# An antibody Fv against a Microbotryum protein

The target is the BZ3500_MvSof-1268-A1-R1_Chr1-3g01718 protein from Microbotryum, or possibly one domain of it.

Target sequence: MLMGSLDCLSHGLKLPATAQLVYCSGQIHSENGPGGTVVVQGSTADKTKMIIGNLEKVLKAGGSSLTQLVKVNIYITSFDFFGEMNEIYNELIPNPKPPRTCVCVKDLPFGAQIEIECTGWTED

Starting heavy and light chains, each numbered sequentially: VH: QVQLQQSGAELAKPGASVNLSCKASGYTFTSHYLHWVKQRPGQGLEWIGYINTGKGYISYNQQFKDKATLTADKSSSTAYMQLSRLTYEDSSVYYCARKLKSSTGPPSPIDVWGTGTTVTVSS VL: DVLMTQIPLSLPVSLGDQASISCRSSQNLTLSEILKSLEWYLQKPGQSPKLLIYKISNRASGVPDRFSGSGSGTDFTLKISRVEAEDLGVYYCFQGLFTPYTFGSGTKLEIK

Predicted starting complex, target first:
């Protein structure tokens, strides 16, 4: 289990029965181009920003937002990335922070170092 | 009311180190970020790095990773930058600058700059 | 590194003129709401830089409405509708999105 601070997560969240859920696919630090998916080069901070920006786009398409997160799952390929990733996460994810899990995995698609998936909520 | 008061001019020899200070007042020192910026005489601005003064996290421009060391003292509301192994190219004005940490939205800009500290490296 | 190119490098004006300063970035600075970062600073002679515009078009507190910012993608503009003597100095664009954070080379606004 990762060294999460209380500043980066809540222990739980409860929703009213009328809430709708928006399930987002995991996002990596990539962008789409004419030749397909390209992994963005740069610092761990830049990669984290790109990922959270990609999640924002998906949430907005579902009528949700970064202020309406239910759960966040973070996958990294080394804990060397955790501190820098977490700093940017805490900057970009609004308070109150959603429940969060972070685990280290062997590999991610396209050689990515970080992948983040989330679930958002919205109301009718 | 928000002020970043920087230490006075430094005269140093090549190979020495200097410690620059930036004392904050008028806001909660530990809730935001402090950036450091270099300006060589007659030239533009160059970002050195920042420190999260509450959590202690530090980000450096790779060009300055072995030159600058950022620290902060919460009890005195003062941030420090040590410049090591000084060369003539380190002669510059150095600014500290605050970046607000937004509680409800996207990051805010660097909004308040310090008074600047002139470092002169001379044999 | 994100290259920030300012045009012009020197902009001589008469007081009361409209002035326009261009900033071009080597990467898109408006990819999404949170991936949106472009600031303008003014540094008057002998002074520290001062924030004028943040997030492309928002005026900082106390900045006169004769200053306006616009742009998207990689192309950004600062306009001054009627230049006053207090507006003279060097203007810098800045991106704080991708590390290392970078400034433009500066545009000196000066009297003809």
């Amino acid at each position: 289990m990762l060294m999460g601070s209380l500043d980066c997560l809540s222990h739980g969240l409860k929703l009213p029965a009328t809430a709708q859920l928006v399930y987002c696919s995991g996002q990596i630090h990539s962008e789409n181009g004419p030749g397909g998916t390209v992994v963005v080069q740069g610092s761990t901070a830049d990669k984290t920003k790109m990922i959270i920006g990609n999640l924002e786009k998906v949430l907005k398409a579902g009528g949700s937002s970064l202020t309406q997160l239910v759960k966040v799952n973070i996958y990294i390929t080394s804990f060397d990335f955790f501190g820098e990733m977490n700093e940017i996460y805490n900057e970009l994810i609004p308070n109150p922070k959603p429940p969060r899990t972070c685990v280290c995995v062997k590999d991610l698609p396209f050689g990515a170092q970080i992948e983040i998936e989330c679930t958002g909520w919205t109301e009718d | 009311q928000v002020q970043l008061q920087q230490s006075g001019a430094e005269l140093a020899k090549p190979g020495a180190s200097v410690n620059l200070s930036c004392k904050a007042s008028g806001y909660t020192f530990t809730s935001h970020y402090l950036h450091w910026v270099k300006q060589r005489p007659g030239q533009g601005l160059e970002w050195i790095g920042y420190i999260n003064t509450g959590k202690g996290y530090i980000s450096y421009n790779q060009q300055f990773k072995d030159k600058a060391t950022l620290t902060a003292d919460k009890s005195s509301s003062t941030a420090y930058m040590q410049l090591s192994r000084l060369t003539y190219e380190d002669s510059s004005v150095y600014y500290c600058a605050r970046k607000l940490k937004s509680s409800t939205g996207p990051p805010s800009p660097i909004d308040v700059w310090g008074t600047g500290t002139t470092v002169t490296v001379s044999s | 590194d994100v290259l920030m190119t300012q045009i012009p490098l020197s902009l001589p004006v008469s007081l009361g003129d409209q002035a326009s300063i261009s900033c071009r970035s080597s990467q898109n600075l408006t990819l999404s709401e949170i991936l949106k970062s472009l600031e303008w600073y003014l540094q008057k002679p002998g002074q520290s830089p001062k924030l004028l515009i943040y997030k492309i078009s928002n005026r900082a507190s106390g900045v006169p409405d004769r200053f306006s910012g616009s742009g998207s993608g990689t192309d950004f503009t600062l306009k001054i509708s009627r230049v006053e003597a207090e507006d003279l100095g060097v203007y810098y664009c800045f991106q704080g999105l991708f590390t290392p954070y970078t400034f433009g080379s500066g545009t000196k606004l000066e009297i003809k």

All structures and outcomes here are computed rather than measured, and real binding may differ.

## The heavy chain and the target's glutamates

Does predicted binding rise after heavy Y33E and S103V? No, it falls, and the starting design remains the incumbent. Heavy Tyr33, in CDR-H1, rests against target Glu91, while heavy Ser103, in CDR-H3, forms a backbone hydrogen bond with target Asn95. The variant has no reliable placement on the target. Setting one glutamate beside another may cause repulsion, though the valine could also disturb its loop.

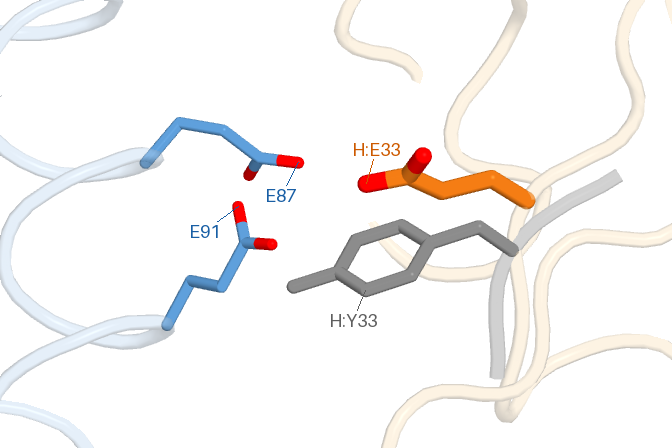
Heavy Y33E near target Glu87 and Glu91, with the old side chain gray, the new one orange and target residues blue. These views use one predicted model apiece and draw its polar contacts as dashes; the description keeps to bonds found in a majority of the models.

Following heavy N52R and Y57N, how does the binder compare with the incumbent? It is predicted to bind worse. In CDR-H2, heavy Asn52 hydrogen-bonds to target Glu87, and heavy Tyr57 lies across target Gly83, Glu84 and Glu87. With both replaced, the model cannot settle on a complex. Arginine suits an acidic patch in charge, but it may be too long here, and asparagine cannot cover the surface that a ring does.

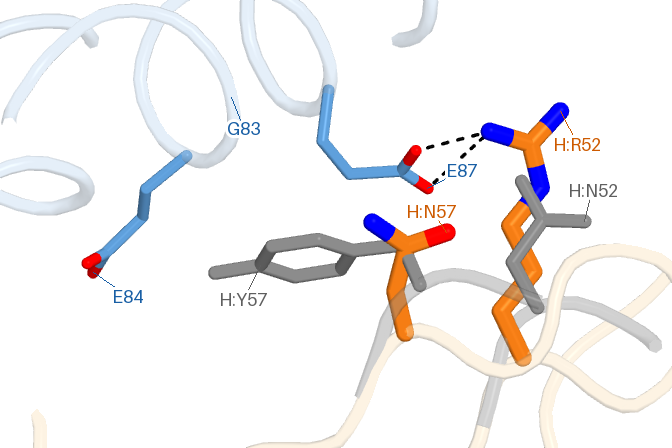
Heavy N52R and Y57N near target Gly83, Glu84 and Glu87.

## CDR-L1 and the helix around target Glu56

After light S32Y and E33P, is the binder expected to hold the target more or less avidly? Less avidly, it seems. Light Ser32 hydrogen-bonds to target Glu56 and touches target Lys57, while light Glu33 makes a backbone hydrogen bond to the same glutamate. The variant's position is uncertain. Tyrosine may crowd the serine's site, and proline both stiffens the loop and lacks a backbone NH to donate.

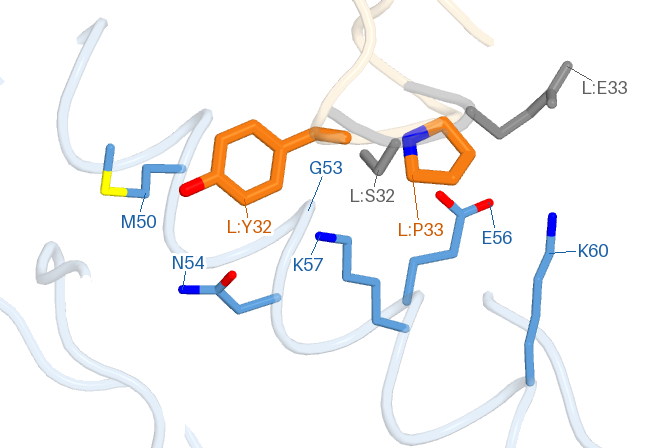
Light S32Y and E33P near target Glu56, Lys57 and Lys60.

Relative to the incumbent, is the light L31T and S32L variant modelled as a tighter or a looser binder? Looser. Light Leu31 touches target Met50 and makes a backbone hydrogen bond to target Lys57, but no dependable arrangement emerges after the substitutions. Threonine offers less nonpolar surface, and leucine at light 32 has no hydroxyl for target Glu56. Both replacements of Ser32 are bulkier, which suggests that a small polar residue suits it.

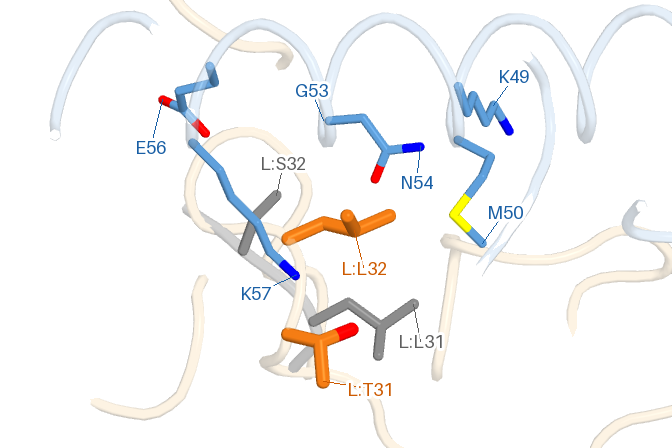
Light L31T and S32L near target Met50, Glu56 and Lys57.

Would the heavy Y57K and light I34R variant bind better or worse than the incumbent? Worse, by prediction. Light Ile34 nestles among target Ile52, Gly53, Glu56 and Leu66, with a backbone hydrogen bond to Glu56. A long, charged arginine probably fits this partly nonpolar site poorly, and heavy 57 also loses its ring. The complex is too uncertain to show which matters more.

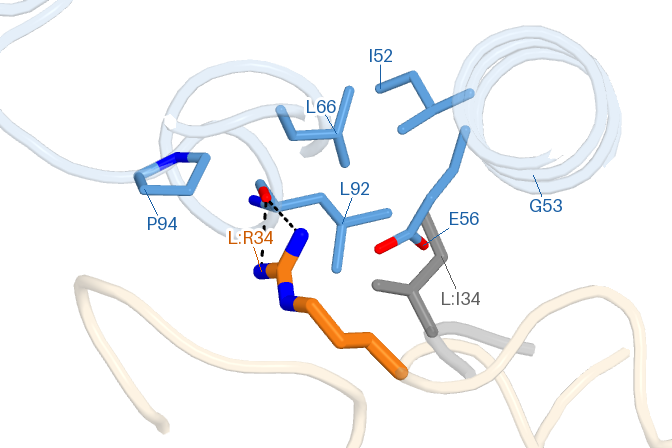
Light I34R near target Ile52, Gly53, Glu56 and Leu66.

## CDR-H2 and CDR-L3

Would the heavy K55S and light F98W variant be a stronger or a weaker candidate? Far stronger, the prediction suggests, and it becomes the incumbent. Heavy Lys55 forms a salt bridge with target Asp7, whereas serine hydrogen-bonds to target Glu87, joining heavy Asn52 and Tyr57 around that residue. In CDR-L3, light Trp98 lies against target Asp46, as phenylalanine does. A short hydrogen bond may be steadier than a flexible lysine's salt bridge, and the larger ring may cover more surface, but their shares of the gain cannot be separated.

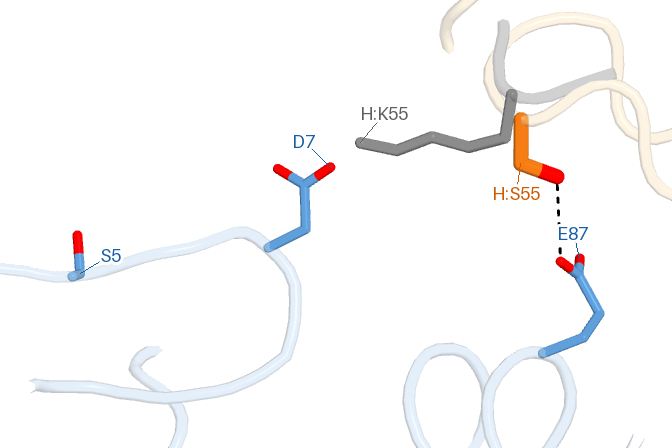
Heavy K55S near target Ser5, Asp7 and Glu87.

Does predicted binding rise after heavy Y57F and light W98Y? No, it falls. Heavy Phe57 keeps the tyrosine's contacts with target Glu84 and Glu87, light Tyr98 still meets target Asp46, and light Leu31 even regains contact with target Met50. These contacts do not explain the loss, although the missing hydroxyl at heavy 57 or the smaller ring at light 98 could matter.

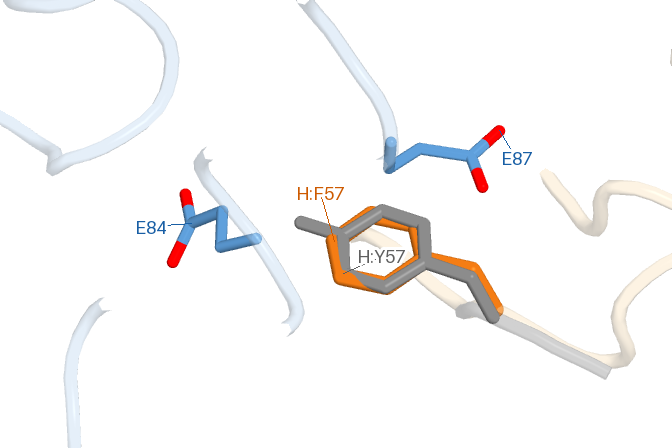
Heavy Y57F near target Glu84 and Glu87.

Following light L31G and T99L, how does the binder compare with the incumbent? It is expected to bind worse. The backbone hydrogen bonds survive, from light 31 to target Lys57 and from light 99 to target Asp46. However, the side-chain hydrogen bond between light Thr99 and that aspartate gives way to simple contact with leucine. A carboxylate probably prefers the hydroxyl, and glycine may also loosen CDR-L1.

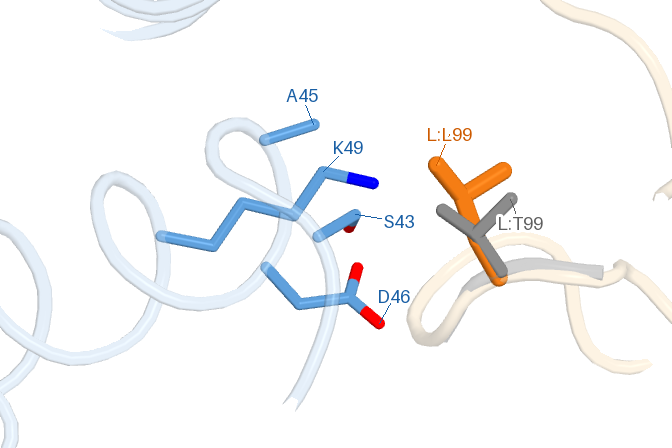
Light T99L near target Ser43, Ala45, Asp46 and Lys49.

## Contacts across both target helices

After heavy Y33K and light E33R, is the binder predicted to hold the target more or less avidly? Much less avidly. Heavy Tyr33 adjoins target Glu91 and light Glu33 bonds through its backbone to target Glu56, so positive charges might seem welcome. Yet the variant finds no dependable placement. With both glutamate and lysine at heavy 33 appearing in losses, the ring's shape may matter more than charge. Arginine at light 33 might also be repelled by nearby target Lys60.

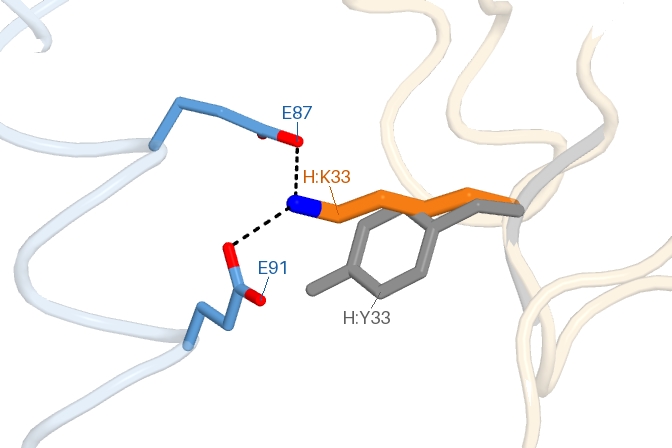
Heavy Y33K near target Glu87 and Glu91.

Relative to the incumbent, is the heavy P107A and light W98Y variant a tighter or a looser binder? Far looser, as computed. Heavy Pro107, in CDR-H3, presses against target Glu91, whereas alanine makes no lasting contact. Light Tyr98 only grazes target Asp46 and Met50, and light Ile34 slips away from target Ile52 and Gly53. Smaller side chains at both sites seem to loosen the fit more widely.

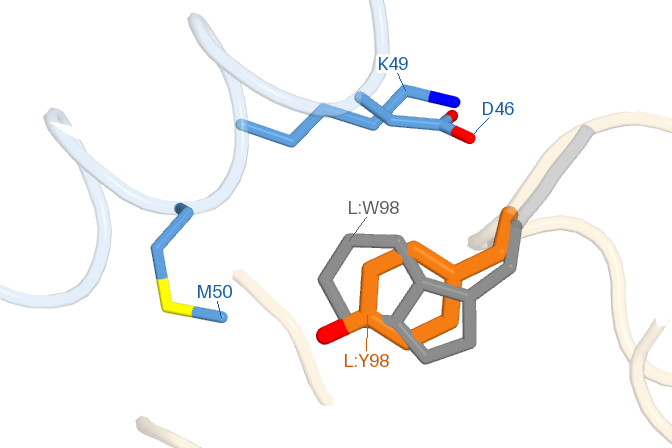
Light W98Y near target Asp46, Lys49 and Met50.

Would the light E33T and W98A variant bind better or worse than the incumbent? Far worse, according to the model, which cannot place it with any certainty. Alanine removes the ring lying against target Asp46, and branched threonine may reshape the backbone that bonds to target Glu56. Every move away from light Trp98 has accompanied a loss, which suggests that its size is useful.

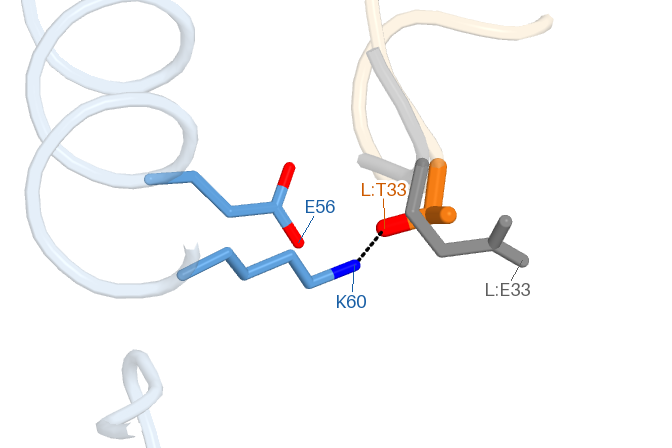
Light E33T near target Glu56 and Lys60.

Would the light L31Y and L97D variant be a stronger or a weaker candidate? Neither; it is predicted to be about equivalent, and the incumbent stays. Light Tyr31 keeps the backbone bond to target Lys57, spreads over target Met50, Gly53, Asn54 and Lys57, and hydrogen-bonds to Asn54. Light Asp97 preserves leucine's backbone bond to target Lys49 without adding a salt bridge. Light Glu33 gains contact with target Glu56, but light Ile34 loses its hold on that residue and light Ser32 leaves target Lys57. The gains and losses may cancel.

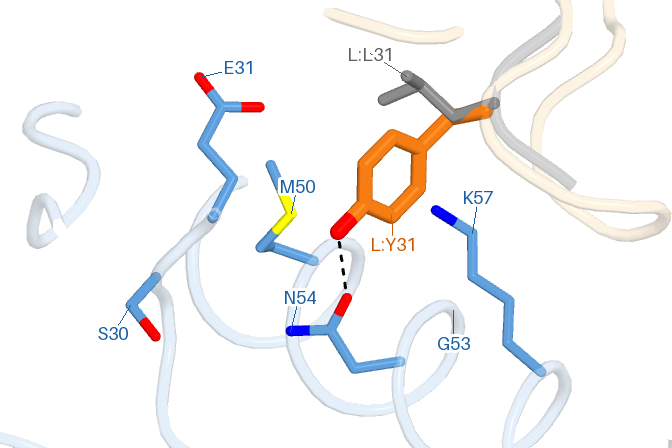
Light L31Y near target Met50, Gly53, Asn54 and Lys57.

Does predicted binding rise after heavy Y57N and light L35E? No, it falls sharply, and the arrangement of the complex becomes unclear. Light Leu35 sits against target Lys49 and Gly53. Glutamate could in principle pair with the lysine, but this site may call for nonpolar contact along the helix. Asparagine again removes the ring from target Glu84 and Glu87, so either substitution could be responsible.

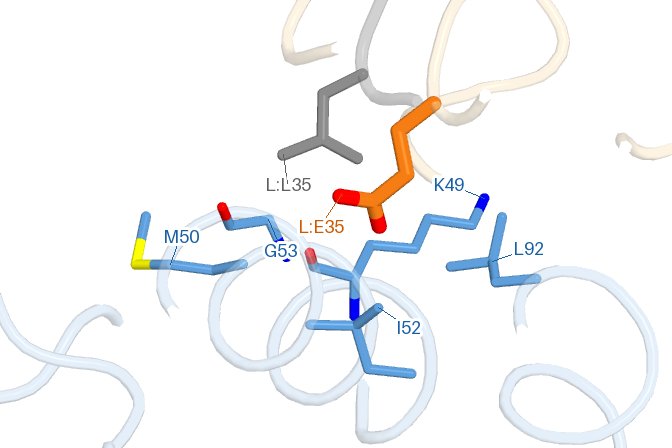
Light L35E near target Lys49, Ile52, Gly53 and Leu92.

Following heavy Y57K and light Y101V, how does the binder compare with the incumbent? It is modelled as binding far worse. Heavy Lys57 touches target Gly83 and Glu87, but leaves Glu84 and forms no salt bridge. Light Tyr101, in CDR-L3, hydrogen-bonds to target Lys49, while valine has no steady contact. Valine lacks both the reach and the hydroxyl, which plausibly contributes to the loss.

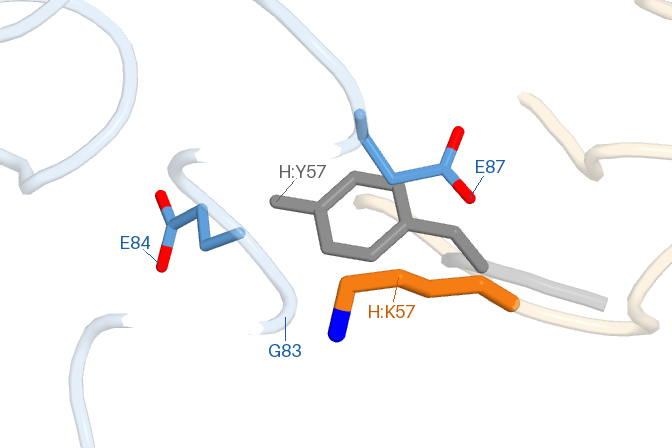
Heavy Y57K near target Gly83, Glu84 and Glu87.

## CDR-H3 and CDR-L1

After heavy P107L and light L31Y, is the binder expected to hold the target more or less avidly? More avidly, it seems, and this variant becomes the incumbent. Heavy 107 trades proline's contact with target Glu91 for leucine's with target Leu92, a natural nonpolar partner that light Leu35 now also reaches. Light Tyr31 covers target Met50, Gly53 and Asn54, hydrogen-bonding to Asn54 and keeping its backbone bond to Lys57.

Light Glu33 gains a salt bridge with target Lys60, though it also approaches the like charge of target Glu56, and light Ile34 leaves target Ile52 and Gly53. Since Tyr31 gives no net gain alongside Asp97, its own contribution remains uncertain.

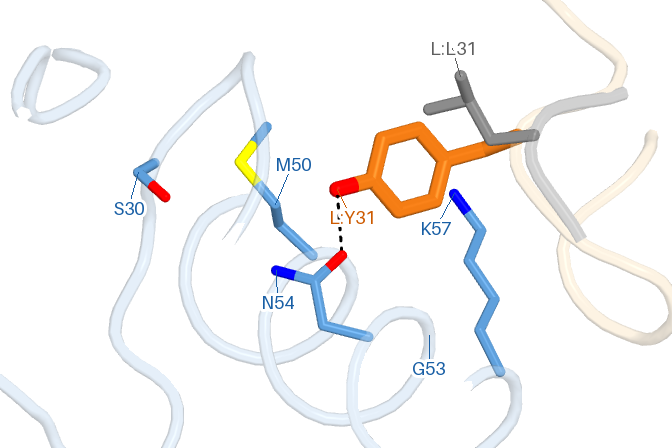
Light L31Y near target Met50, Gly53, Asn54 and Lys57.

Relative to the incumbent, is the heavy K99Q and light I34T variant a tighter or a looser binder? Tighter, by prediction, and it takes over as the incumbent. Heavy Lys99, in CDR-H3, gives up its salt bridge with target Glu91, which glutamine only brushes. Light Thr34 loses isoleucine's nonpolar contact with target Glu56 and Leu66, but keeps the backbone bond to Glu56 and adds a side-chain hydrogen bond. Light Glu33 loses its own backbone bond there. The compact threonine's hydroxyl may outweigh these losses, though neither substitution is tested alone.

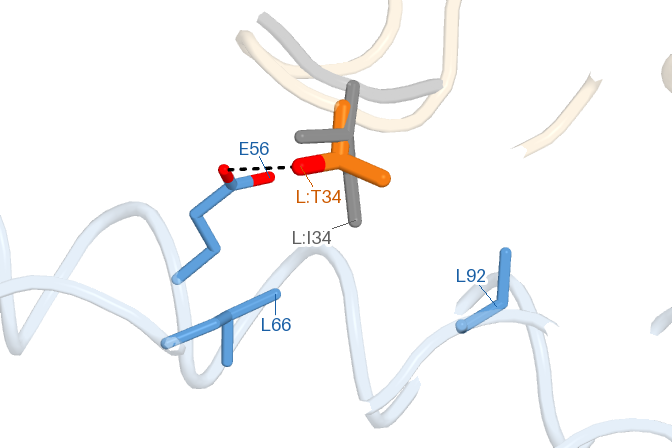
Light I34T near target Glu56, Leu66 and Leu92.

## The interface as a whole

This last incumbent is the best design, with a confidently modelled interface and far better predicted binding than the start. It carries heavy K55S, K99Q and P107L, and light L31Y, I34T and F98W.

Its sequence: VH: QVQLQQSGAELAKPGASVNLSCKASGYTFTSHYLHWVKQRPGQGLEWIGYINTGSGYISYNQQFKDKATLTADKSSSTAYMQLSRLTYEDSSVYYCARQLKSSTGPLSPIDVWGTGTTVTVSS VL: DVLMTQIPLSLPVSLGDQASISCRSSQNLTYSETLKSLEWYLQKPGQSPKLLIYKISNRASGVPDRFSGSGSGTDFTLKISRVEAEDLGVYYCFQGLWTPYTFGSGTKLEIK

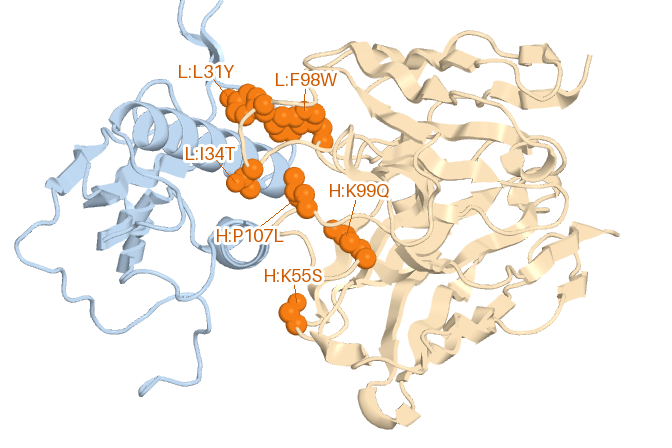
The final complex, with the target pale blue, the binder pale orange and the side chains that differ from the start as orange spheres.

Because the substitutions come in pairs, preferences at single positions are inferences. The predictions favor meeting the target's carboxylates with neutral hydrogen-bonding groups: heavy Asn52, Ser55 and Tyr57 around target Glu84 and Glu87, light Ser32 and Thr34 at target Glu56, and light Thr99 at target Asp46 and Ser43.

They also favor broad rings along the helices, with light Tyr31 over target Met50 to Lys57, light Trp98 against target Asp46, and light Tyr101 reaching target Lys49. Target Leu92 suits nonpolar partners, namely heavy Pro106 and Leu107 and light Leu35, while light Glu33 supplies a salt bridge to target Lys60.

The predictions disfavor replacing heavy Tyr33 or Tyr57, enlarging light Ser32, shrinking light Trp98 or Tyr101, and putting charge at light 34 or 35. Above all, they give no support to adding lysine or arginine simply because the neighboring target surface is acidic.